Target, a glutathione-dependent formaldehyde-activating enzyme from Roseovarius: MIKGACLCGAVAFRLEGKARDILGCHCGQCRKQSGFYWAATSVADEGLVMERDDGLAWFQSSQMARRGFCKICGSGLFWKPEDAPRTVVAAASLEPGHGLKMTAHVFLEDKGDYYEIGDGLPQFARFSGGENA

Starting binder: GEKKKELRKELKKVAPKVAKKIKEKGLEPTDENIRKEIAEMRAEVMKVYYDVYGDEVHKAIVSDRGYKEVFSNYSEFVLKQAKKIFEELEKQ

The target site combines strands bearing Leu23, Trp38 and Trp79 with loops bearing Arg20, Met64, Phe107 and Phe127. The starting binder, our first incumbent, has no reliable docked position. All structures and binding effects described here are predicted, not measured.

## Design 1

With Leu7→Met + Arg42→Met + Val62→Tyr, predicted binding is weaker. These positions lie in helix 1, helix 2 and the loop before helix 3. Neither version docks convincingly, so contacts offer no explanation.

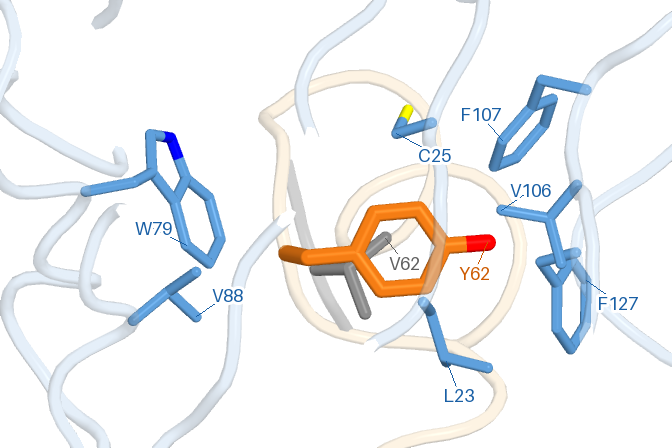
Val62→Tyr near target Leu23, Trp79 and Phe107, with the old side chain gray, the new one orange and target residues blue. Throughout, dashed lines are the polar contacts of just the one model drawn; the description keeps to bonds found in a majority of the models.

## Design 2

Val57→Pro strengthens predicted binding. The binder now settles on the target, with this loop proline grazing target Asp21 and Leu23. So little contact suggests that proline helps by restricting the loop's shape. This becomes the incumbent.

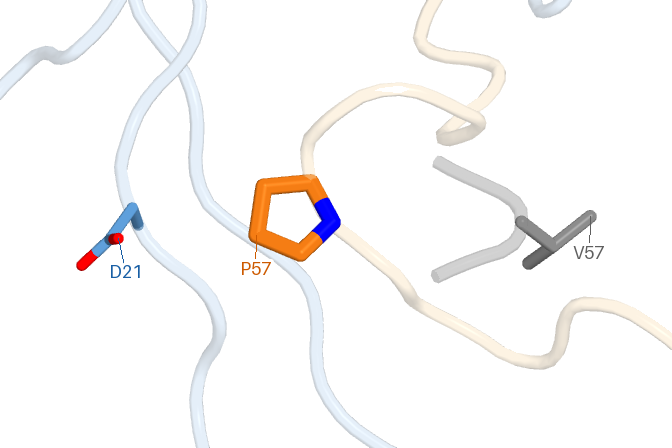
Val57→Pro beside target Asp21, with the old binder superimposed on the new pose.

## Design 3

His58→Asn leaves predicted binding essentially unchanged. The loop histidine brushes target Phe127 and Gly129, whereas the asparagine's backbone hydrogen-bonds to target Ser128. Elsewhere, contacts are both gained and lost, perhaps cancelling out. The incumbent stays.

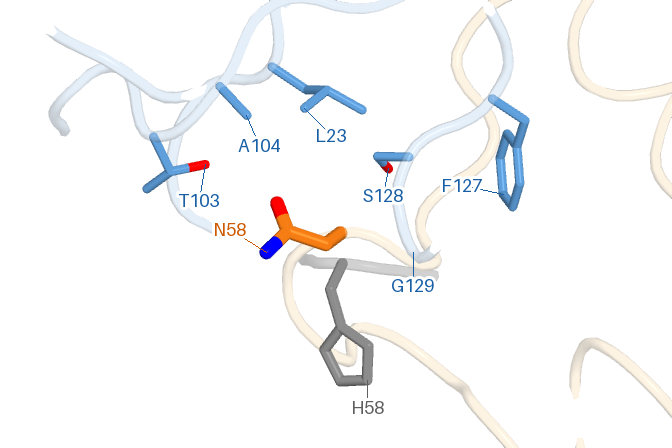
His58→Asn with target Thr103, Phe127, Ser128 and Gly129.

## Design 4

Predicted binding is much weaker with Ala43→Gly + Ala60→Val + Ser63→Glu + Tyr67→Glu, and reliable docking disappears. In the incumbent, Ala43 in helix 2 rests on target Asp83, and loop residue Ala60 on target Arg20. Tyr67 in helix 3 lies against target Met64 and Trp79 and hydrogen-bonds to Asp83. Glutamate there removes the ring and puts acid near acid, while Glu63 may crowd the loop. No single cause is isolated.

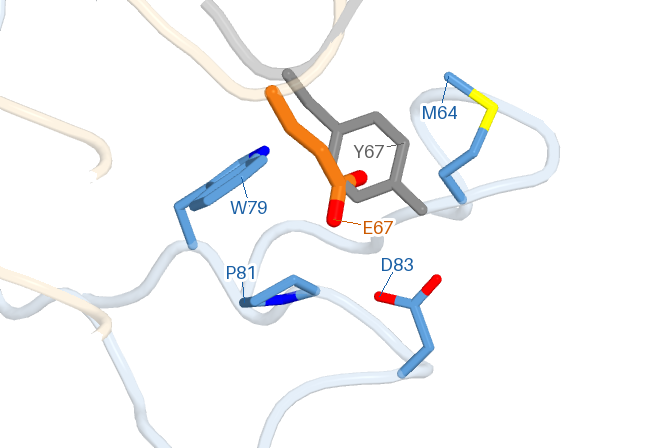
Tyr67→Glu, superimposed on the earlier pose, with target Met64, Trp79, Pro81 and Asp83.

## Design 5

The loop substitutions His58→Asn + Ile61→Pro + Ser63→Gly give stronger predicted binding. Asn58 hydrogen-bonds to target Thr103, Ser128 and Gly129. Position 61 leaves target Trp79 for Phe127, and Gly63 skims fewer residues than serine did. Since Asn58 alone made no difference, the gain probably needs proline, glycine or both, which may favor a better-fitting turn. All three are kept.

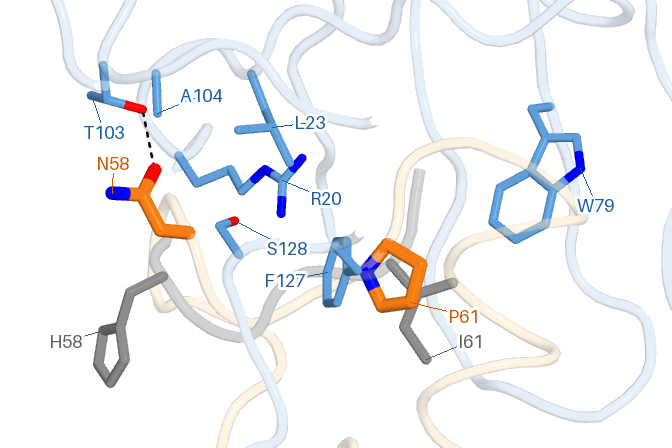
His58→Asn and Ile61→Pro with target Trp79, Thr103, Phe127 and Ser128.

## Design 6

Val62→Phe makes predicted binding much weaker. The loop valine nestles among target Leu23, Trp38, Ala40 and Val88, its backbone hydrogen-bonded to Trp38. Phenylalanine reaches target Arg20 but loses both Trp38 interactions, and binder Asp55 loses its salt bridge to target Arg86. The ring seems too large for this hydrophobic pocket.

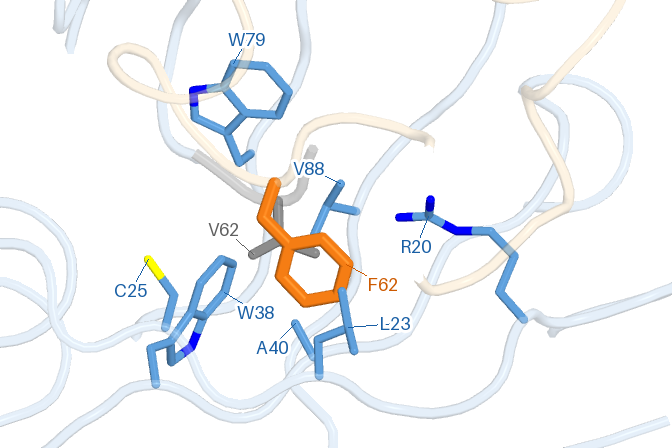
Val62→Phe among target Arg20, Leu23, Trp38, Ala40 and Val88.

## Design 7

Predicted binding is stronger after Ala39→Phe in helix 2. Alanine makes no lasting contact, but the ring reaches target Gln63 and Met64, plausibly burying more nonpolar surface. Binder Lys59 also gains a salt bridge to target Glu131. Phe39 joins the incumbent.

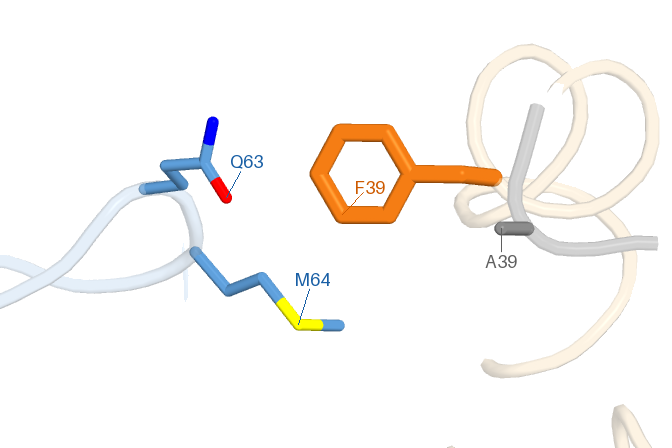
Ala39→Phe beside target Gln63 and Met64.

## Design 8

Lys4→Arg, in helix 1, has no clear effect on predicted binding. Lysine leans on target Glu131 and hydrogen-bonds to the Asn132 backbone. Arginine trades the Glu131 contact for a bond to the target's Ala133 backbone, apparently an even exchange, and is not adopted here.

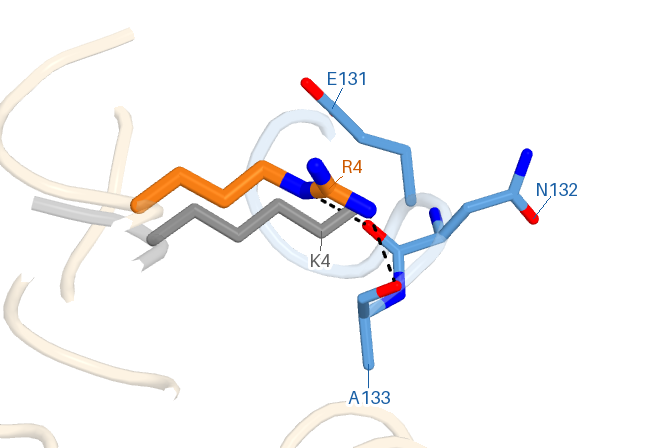
Lys4→Arg with target Glu131, Asn132 and Ala133.

## Design 9

Lys4→His + Arg65→Val + Gly66→Lys + Asn73→His leaves predicted binding much weaker, with no dependable pose. The last three sit in helix 3. Valine cannot reproduce Arg65's salt bridges to target Glu109 and Asp110, and lysine adds bulk where Gly66 skirts target Phe107 and Phe127. Either could matter, as could the histidines near the target's tail.

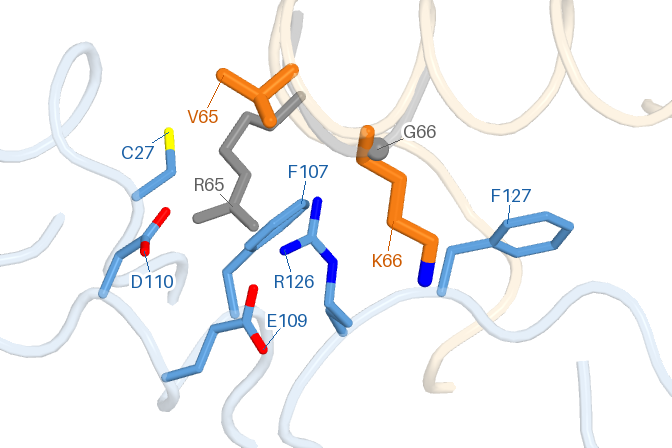
Arg65→Val and Gly66→Lys with target Phe107, Glu109, Asp110 and Phe127.

## Design 10

Lys4→Arg + Ala60→Leu + Arg65→Lys weakens predicted binding. Lys65 preserves the salt bridges, while Arg4 only grazes target Glu131. Leu60 loses alanine's backbone hydrogen bond to target Arg20, and binder Val62 loses its bond to target Trp38. The larger leucine may displace the loop.

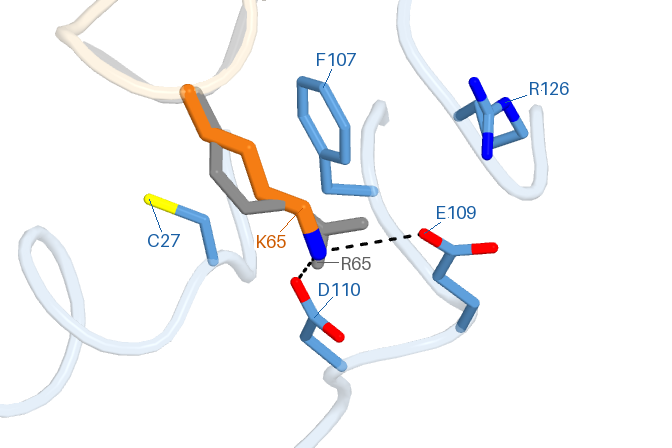
Arg65→Lys with target Cys27, Phe107, Glu109, Asp110 and Arg126.

## Design 11

Lys4→Arg + Gly54→Ala + Arg65→Lys makes predicted binding stronger. Lys65 keeps its acidic partners without arginine's close approach to the like-charged target Arg126. Ala54, in the loop, has no persistent contact, but binder Asn58 switches from target Ser128 to hydrogen bonds with Arg20 and Asp21. Design 10 shares two of these substitutions, so the contrast points to Leu60 hurting, Ala54 helping, or both. The trio is carried forward.

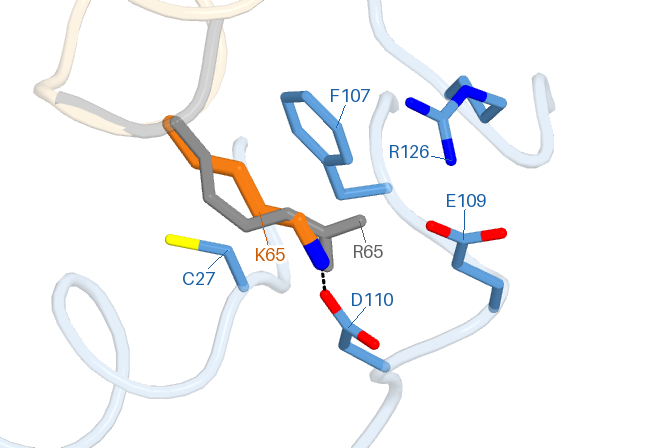
Arg65→Lys with target Cys27, Phe107, Glu109, Asp110 and Arg126.

## Design 12

Predicted binding is about the same with Lys21→Arg. Neither side chain engages the target from this helix 1 position, and the charge is conserved. The incumbent stands.

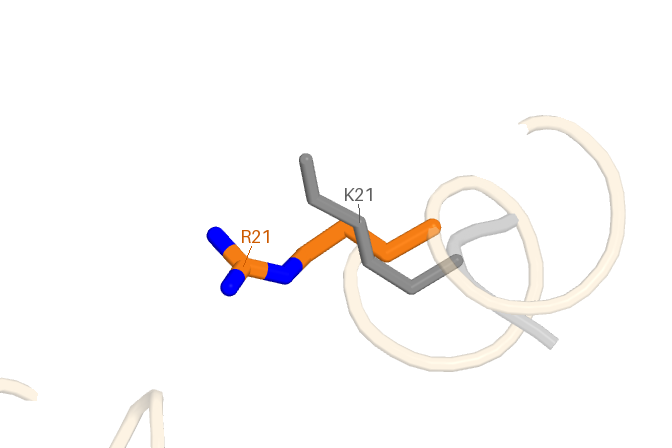
Lys21→Arg, with no target residue close enough to draw.

## Design 13

With Arg8→Leu + Asn58→Gln + Glu69→Arg, predicted binding is much weaker and docking becomes uncertain. Arg8 in helix 1 had bonded to the target's Ala133 backbone, and Asn58 to target Arg20 and Asp21. Glu69 in helix 3 had paired with target Arg126 and hydrogen-bonded to Phe127 and Ser128. Reversing that charge probably causes repulsion, although its share of the loss is unknown.

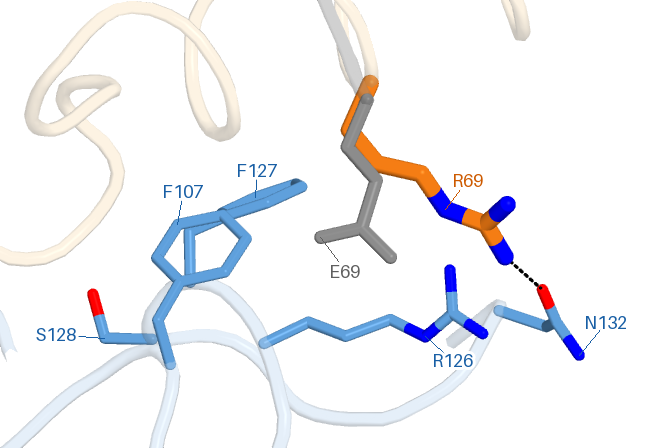
Glu69→Arg with target Phe107, Arg126, Phe127 and Ser128.

## Design 14

Leu7→Val + Tyr49→Phe + Lys68→Ile + Lys80→Arg yields stronger predicted binding. Positions 7 and 80, in helices 1 and 3, make no sustained target contact. Position 49 in helix 2 shifts its light contact from target Phe127 to Gly130, and position 68 in helix 3 still brushes target Ser62 and Met64. Binder Pro57 gains a backbone hydrogen bond to target Arg20, but other packing is lost, so contacts do not clearly explain the gain. This is the new incumbent.

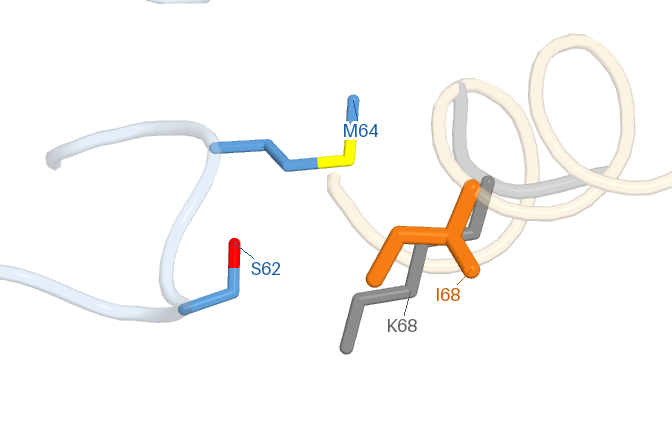
Lys68→Ile beside target Ser62 and Met64.

## Design 15

Predicted binding is much weaker for Arg4→Gln + Val62→Thr + Gly63→Ser + Lys65→Arg. Positions 4 and 65 keep their partners. Thr62, however, only skims the hydrophobic pocket and loses the bond to target Trp38, while binder residues 57, 58 and 60 all lose their backbone bonds to target Arg20. A polar group in the pocket, a side chain at 63, or both may unseat the loop.

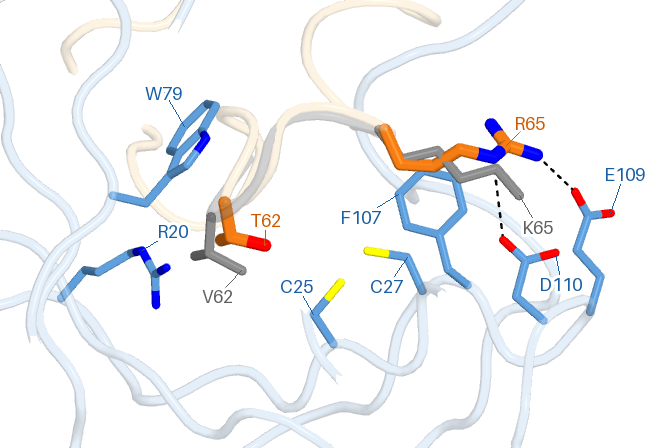
Val62→Thr and Lys65→Arg with target Arg20, Cys25, Trp79, Glu109 and Asp110.

## Design 16

Asn58→Gln alone gives weaker predicted binding. Asparagine hydrogen-bonds to target Arg20 and Asp21, whereas glutamine instead makes a backbone bond to target Ser128. Binder Pro57 and Ala60 also release Arg20. One extra methylene apparently spoils the geometry of this network, and Asn58 stays.

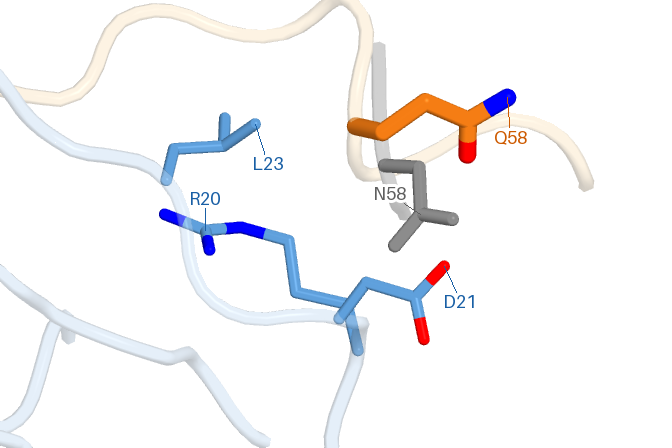
Asn58→Gln with target Arg20, Asp21 and Leu23.

## What the predictions favor

The best overall is design 14, with a confidently modelled interface and much stronger predicted binding than the start: GEKRKEVRKELKKVAPKVAKKIKEKGLEPTDENIRKEIFEMRAEVMKVFYDVYADEPNKAPVGDKGYIEVFSNYSEFVLRQAKKIFEELEKQ

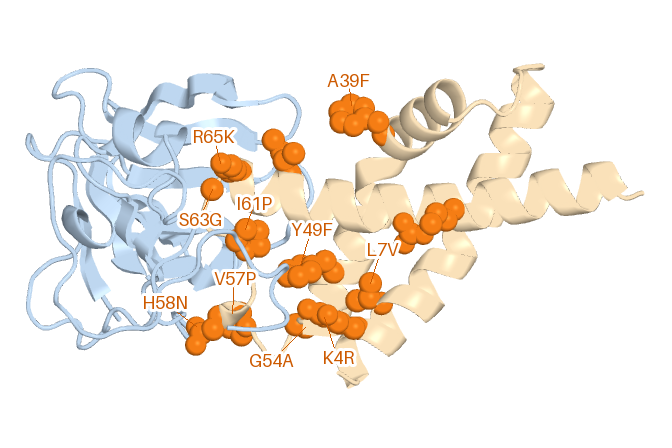
The final complex, with the target pale blue, the binder pale orange and side chains that differ from the start as orange spheres.

The predictions favor a shaped binder loop, with Pro57, Asn58 and a small Ala60 bonding to the target's Arg20–Asp21 stretch, Pro61 against target Phe127, and glycine at 63. Position 62 suits a compact hydrophobic side chain, valine, against target Leu23, Trp38 and Val88.

Around the loop, aromatic Phe39, Tyr67 and Phe71 cover target Met64, and Asp64 hydrogen-bonds to target Gln29, Ser61, Ser62 and Trp79. Charges are complementary: binder Lys65 meets target Glu109 and Asp110, binder Glu69 meets target Arg126, and binder Arg42 meets target Glu82.

The clearest things to avoid are an aromatic ring at 62 and a longer amide at 58. Evidence from combined substitutions also cautions against bulk at 60 or 66, polarity at 62, an acid at 67, and giving up the matched charges at 65 and 69.